# Nanobody swaps against a VapC ribonuclease

The target is a VapC toxin family PIN domain ribonuclease from Candidatus Desantisbacteria.

Target sequence: MNKNLLETTILINYFRKTQKAIDYLDSLYIKGNVILVPQIVSAELFFGCRNIQEEREIEDFLSNYCVTTNISLETMKKSAELKRTYGKSYECGLIDMLIASTALIENAELVTINIKHFQMIKGLSIIKPY

Starting nanobody, numbered sequentially along the chain: ELQLVESGGGLVQAGGSLTVSCAASGRSFSTHIFAWSRQAPGKERELVAGIFFSGAAIYADTVKGRFTISRDNAKNTLYLQMNSLKPEDTAMYYCAALKGNNALSEANLGYWGQGTQVTVSG

This is the structural model for those sequences.
Amino acid sequence: MNKNLLETTILINYFRKTQKAIDYLDSLYIKGNVILVPQIVSAELFFGCRNIQEEREIEDFLSNYCVTTNISLETMKKSAELKRTYGKSYECGLIDMLIASTALIENAELVTINIKHFQMIKGLSIIKPY
Amino acid sequence: ELQLVESGGGLVQAGGSLTVSCAASGRSFSTHIFAWSRQAPGKERELVAGIFFSGAAIYADTVKGRFTISRDNAKNTLYLQMNSLKPEDTAMYYCAALKGNNALSEANLGYWGQGTQVTVSG
């Protein structure tokens, strides 16, 4: 059973009814994969809501079909380690490093359209869904 | 708070066709994975068909090629079109939704409707 950690952009596209995102999510649930969503990604989703209907859709999806992962002390320390390791040569934003750290700690494949933000990180498995 | 109500069951001759419907209310229809299950007399309830967010579907081997599940997100309605019906298809048909981040299986379904009876004679 594979763990897939979803990055914010894919979920935004899903809620905005982008067909490629919907089809990709279907493929994960058809396979029975474990779908992880870090709390920082959840925060970005709610912060970006255009209206209460989108908020309700996000809440329903997250509560029923995802495993929400918290921002533990371990995650925070790992994100700082990534920043120290890669930050001299690459732009290592806080949100991206928290997402990458969660994927590493959970042994999850990171699903993202923006692979260049993460591809330098050793040991991180990345899937570009479309 | 997702509420599901089945309709459209009835008596039909072997070889015939019937469509059952399931109306959803209370929560976001488009963000749920749905299924039809059935319980024949003296048997355990079994998953018949499931439908994912895009409309992609899975079927039990016993109904492949004869049954079609579909969803209309605009009407918040799930359908099961049953063709080439056999007496062994006689059962109470229930609609349900997948609960949790789980594989789509009978054991992981919830939000059960009351069911609609399909009886195939002859």

All structures and outcomes here are computed predictions, with no measurement behind them.

## Step 1: T31D/S54T/G100I

Against the running best, for now the starting design, T31D/S54T/G100I is predicted to make a far poorer binder. Originally, binder T31 rests on target Y14, binder S54 hydrogen-bonds to target D26, and binder G100 pairs backbones with target N64. The variant has no reliable pose. An aspartate near target E57 and D60 may be repelled, but no swap can be singled out.

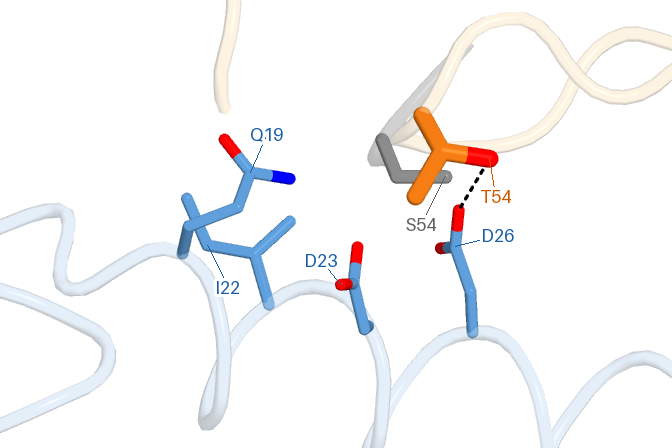
S54T, with the old side chain gray, the new one orange, and target Q19, I22, D23 and D26 blue. These views use one predicted model apiece and draw its polar contacts as dashes; the text goes by what most predictions agree on, which may be fewer bonds.

## Step 2: F52Y/G100I/N101W

Honestly, the F52Y/G100I/N101W mutant looks like a large step backward in predicted binding. Binder Y52 keeps the phenylalanine's contacts, but in CDR3, I100 loses the glycine's backbone bond to target N64. Binder W101 reaches target Y29 while giving up the asparagine's hydrogen bonds to the backbone of target N33 and I35. This turn probably needs compact residues.

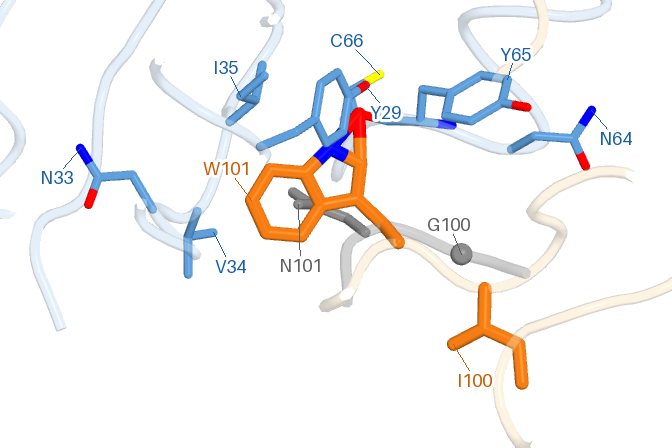
N101W and G100I beside target Y29, N33, I35, N64 and Y65.

## Step 3: R27K/T31S/L98E

Let's talk about R27K/T31S/L98E. It badly hurts predicted binding. In the running best, binder R27 forms a salt bridge with target D60, binder T31 meets target Y14, and binder L98 lies against target Y65. The variant cannot be placed with confidence, so the cost of trading leucine for a charge beside that ring is only a guess.

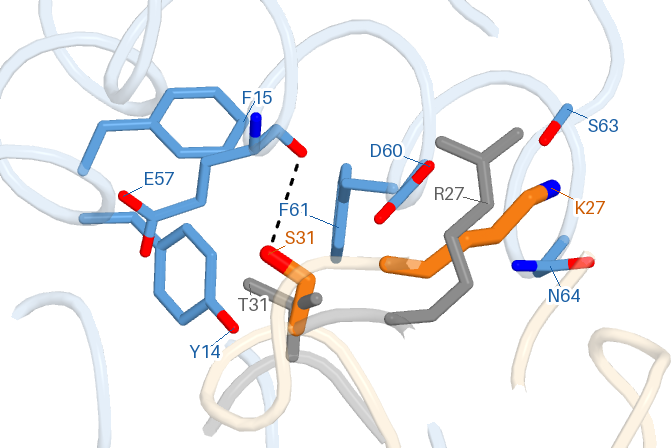
T31S and R27K near target Y14, E57, D60 and F61.

## Step 4: S30N/S54T/N101I

Compared with the running best, S30N/S54T/N101I is expected to bind much more weakly. Beforehand, binder S30 and S54 hydrogen-bond to target K17 and D26 respectively, and binder N101 holds the target backbone. No dependable pose emerges afterward. Isoleucine cannot supply asparagine's side-chain hydrogen bonds, which may contribute.

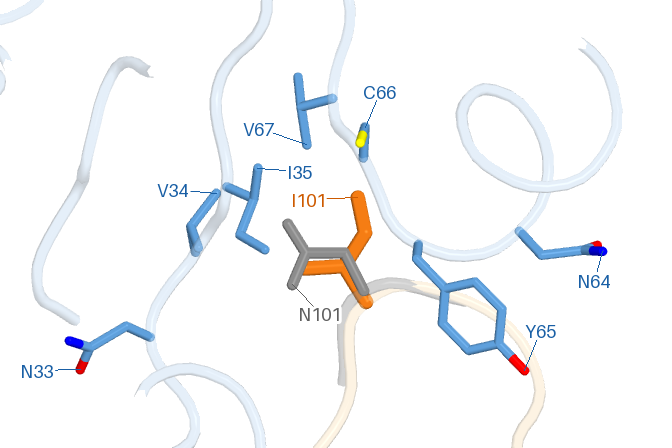
N101I among target N33, V34, I35, Y65 and C66.

## Step 5: S30W/T31L/F52E

The S30W/T31L/F52E mutant looks like a major setback in the model. Its placement is too uncertain to read new contacts. Tryptophan removes the hydroxyl available to target K17, and glutamate replaces a CDR2 ring lying on target D26, Y29 and I30. That acidic and hydrophobic patch is plausibly a poor home for another acid.

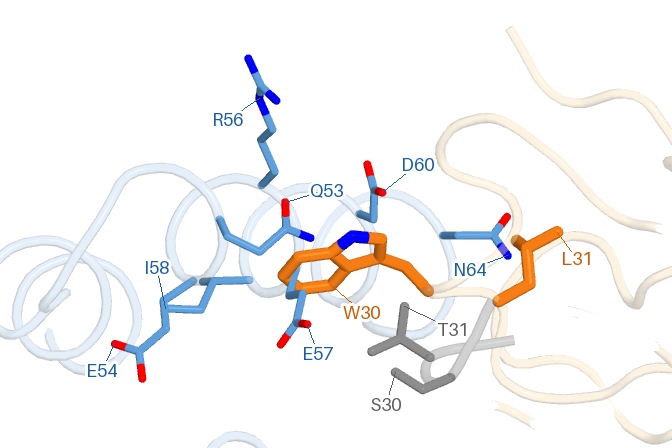
S30W and T31L, laid onto the earlier design's pose, near target Q53, R56, E57 and D60.

## Step 6: S54D/L98Y

Next comes S54D/L98Y. It sharply weakens computed binding. Binder S54 normally bonds to target D26 through both backbone and side chain, while the backbone of binder L98 bonds to target N64 and Y65. The variant finds no convincing pose. Aspartate facing aspartate is a likely problem, though the bulkier tyrosine could also matter.

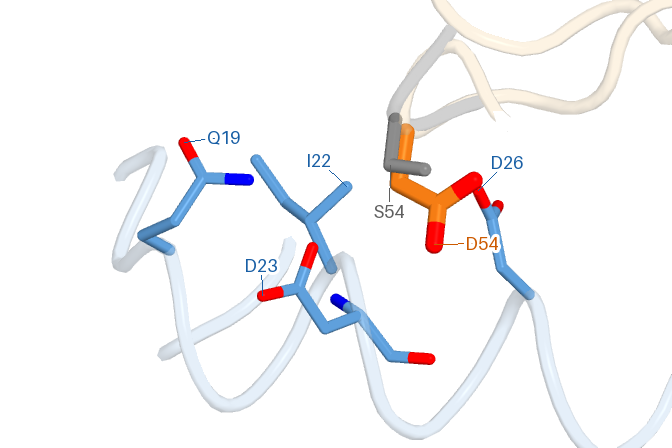
S54D, laid onto the earlier design's pose, with target Q19, I22, D23 and D26.

## Step 7: R27W/F52K

Against the running best, R27W/F52K is predicted to leave a much poorer binder. Tryptophan cannot keep the salt bridge to target D60, and lysine removes the ring against target Y29 and I30. With no trustworthy pose, either loss could be responsible.

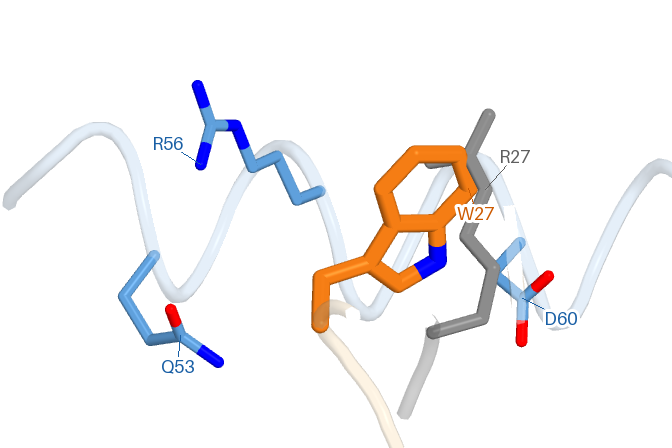
R27W beside target Q53, R56 and D60.

## Step 8: F53I/Y111W

Frankly, F53I/Y111W looks like a big loss in modelled binding. Binder F53 originally nestles among target Y14, D26, Y29, F61 and Y65, whereas binder Y111 only grazes target N64. Isoleucine may be too short to span that largely aromatic site, but the variant settles into no clear pose that could confirm this.

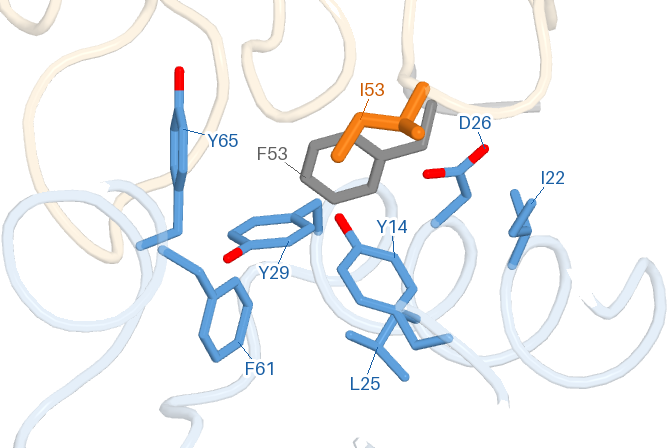
F53I among target Y14, D26, Y29, F61 and Y65.

## Step 9: T31V/F52Y

Let's talk about T31V/F52Y. It helps predicted binding. Binder V31 keeps the threonine's contact with target Y14 and adds target E57, which binder S28 now also touches. Binder Y52 covers the same patch as before, while binder S54 loses its packing against target D26.

Valine has threonine's shape without the hydroxyl, which may suit the aromatic surface nearby, though neither swap is tested alone. Both carry forward.

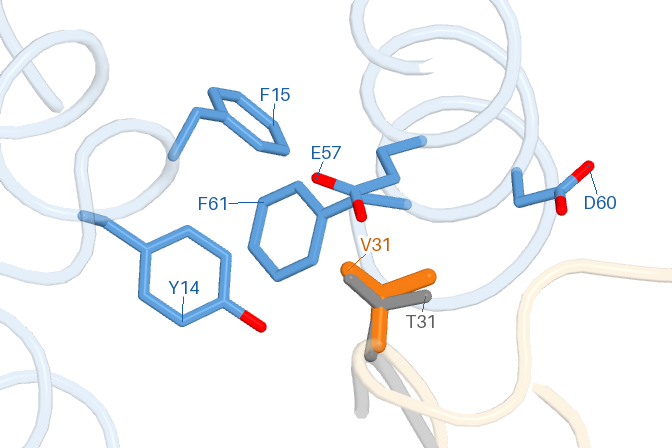
T31V near target Y14, E57, D60 and F61.

## Step 10: S28T/H32F/F53R

Against the new running best, S28T/H32F/F53R is predicted to give a better binder. Binder T28 keeps the serine's hydrogen bonds to target D60, and binder F32 touches target N64 as well as Y65. Binder R53 leaves target F61 and Y65 but gains a salt bridge to target D26 and a hydrogen bond to target Y14.

Binder V31 shifts from target Y14 onto the vacated rings, perhaps making that trade affordable, even as binder L98 and G100 lose backbone bonds to target N64. All three swaps stay.

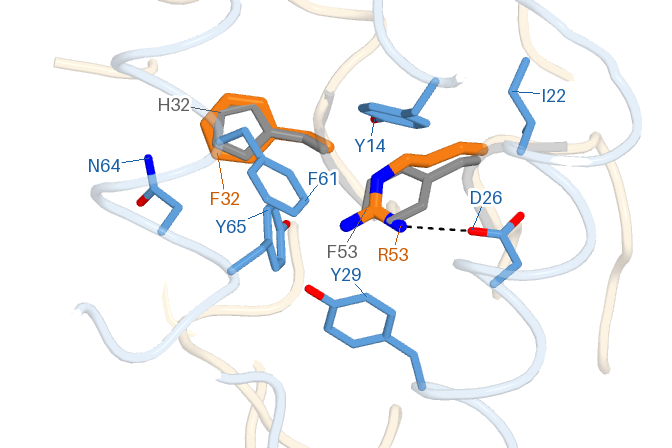
F53R and H32F with target Y14, D26, Y29, N64 and Y65.

## Step 11: A56I/A103V/S105E

Honestly, the A56I/A103V/S105E mutant looks like an improvement in the prediction. In CDR2, I56 reaches target I30, where alanine had no lasting contact. In CDR3, V103 only brushes target Y29 and G32, E105 stays free like the serine, and N101 regains its bond to the backbone of target N33. Added hydrophobic packing is a plausible but unisolated cause. This becomes the running best.

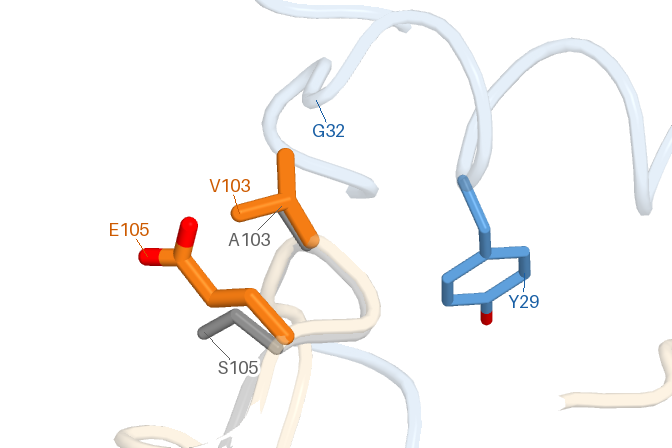
A103V and S105E with target Y29 and G32.

## Step 12: T28K/I56Y

Consider T28K/I56Y. It greatly hurts predicted binding. Binder K28 still touches target E57 but loses the threonine's packing and hydrogen bonds with target D60. Binder Y56 stays on target I30, while binder N101 loses contacts along target N33 to I35. Positive charge may be no substitute for a well-placed hydroxyl, and neither swap is kept.

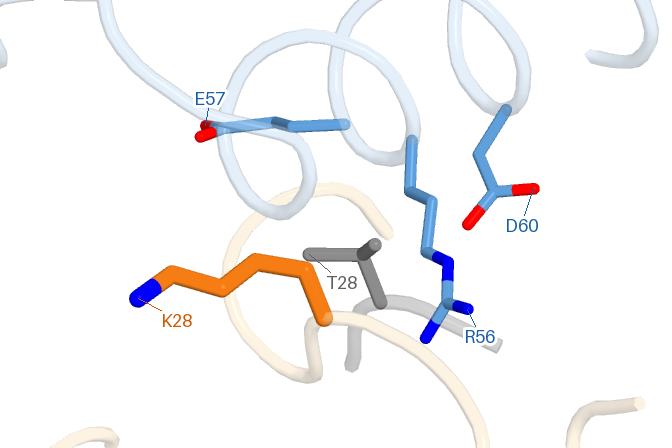
T28K beside target R56, E57 and D60.

## Step 13: G100F/N101D

Relative to the running best, G100F/N101D is predicted to bind far less well. Binder F100 keeps the backbone pairing with target N64 but loses the glycine's other bonding there. Binder D101 lets go of target N33 and V34 and leans toward target Y65 and C66. Aspartate lacks the amide that donates hydrogen bonds to backbone carbonyls, which may explain part of the drop.

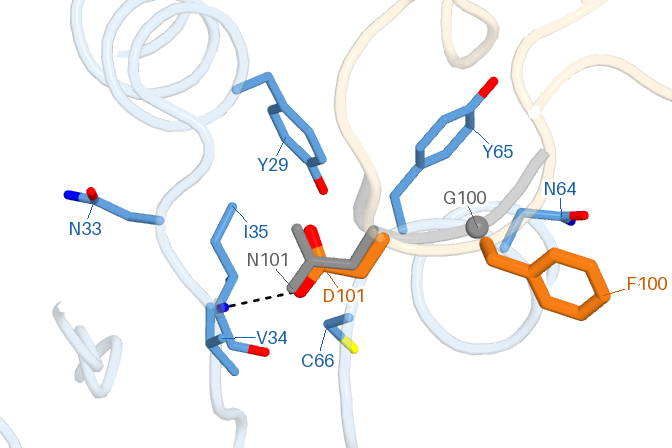
N101D and G100F near target N33, V34, I35, N64 and Y65.

## Step 14: Y52W/K99S

The Y52W/K99S mutant looks like a step backward in computed binding. Binder W52 retains target D26 and I30 but loses the tyrosine's contact with target Y29. Binder position 99 only skims target N64 either way, so a poorer fit of the larger ring seems the likelier explanation.

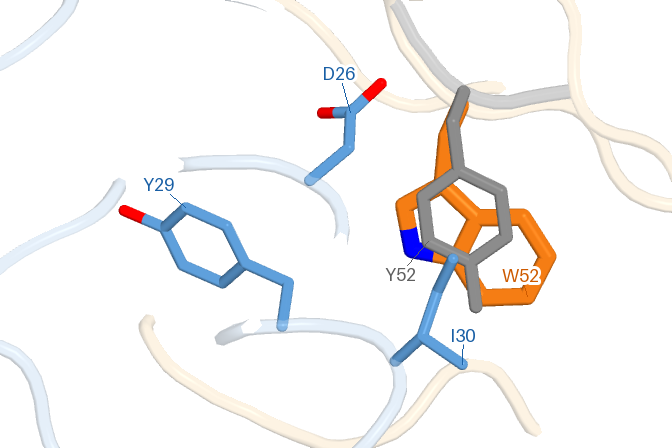
Y52W with target D26, Y29 and I30.

## Step 15: T28S/R53Y/K99N

Let's talk about T28S/R53Y/K99N. It severely hurts modelled binding. Binder S28 still bonds to target D60, and binder N99 remains marginal. Binder Y53, however, exchanges the arginine's contacts with target Y14, D26 and Y29 for target I22 alone, and binder V31 slips off target F61 and Y65. Since phenylalanine fits this site earlier, the trouble may be the added hydroxyl or the changed neighbours.

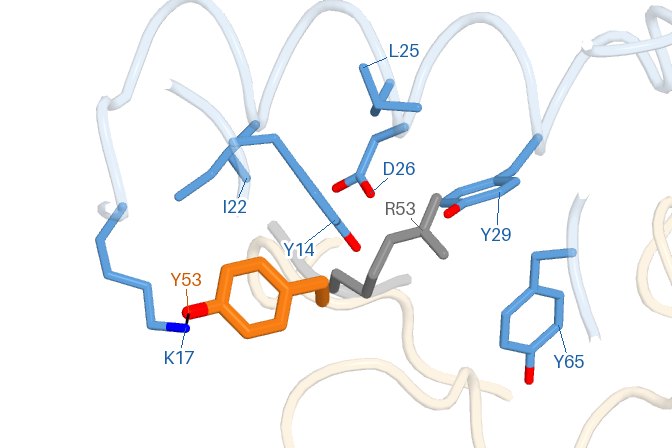
R53Y among target Y14, I22, D26 and Y29.

## The resulting design

The overall best comes from step 11 and is predicted to bind far better than the start. It carries S28T/T31V/H32F/F52Y/F53R/A56I/A103V/S105E.

Final sequence: ELQLVESGGGLVQAGGSLTVSCAASGRTFSVFIFAWSRQAPGKERELVAGIYRSGIAIYADTVKGRFTISRDNAKNTLYLQMNSLKPEDTAMYYCAALKGNNVLEEANLGYWGQGTQVTVSG

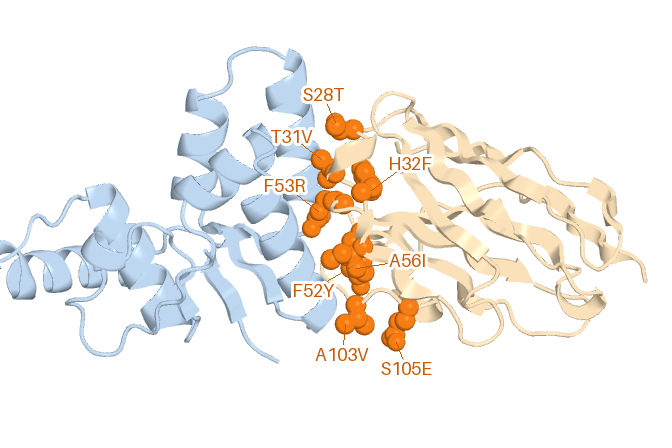
The whole final complex, with the target pale blue, the binder pale orange, and side chains that differ from the start as orange spheres.

## What this target wants

The predictions favor polar anchors on the target's helical aspartates, with hydrophobic packing between them. Because the swaps come in groups, each positional preference is an inference.

In CDR1, they favor R27 and a small hydroxyl residue at 28 for target D60, valine at 31 against target F61 and Y65, and a ring at 32. The unchanged binder I33 adds packing on target Y29.

In CDR2, they favor tyrosine or phenylalanine at 52 over target Y29 and I30, arginine at 53 and serine at 54 for target D26, and isoleucine at 56 for target I30.

In CDR3, they favor keeping L98, G100 and N101, which together hydrogen-bond to target N64, Y65, N33 and I35.

Designs fare worse in the predictions when they carry bulk at binder position 100, any tested replacement at 27, 54, 98 or 101, lysine at 28, a charge or tryptophan at 52, or isoleucine or tyrosine at 53.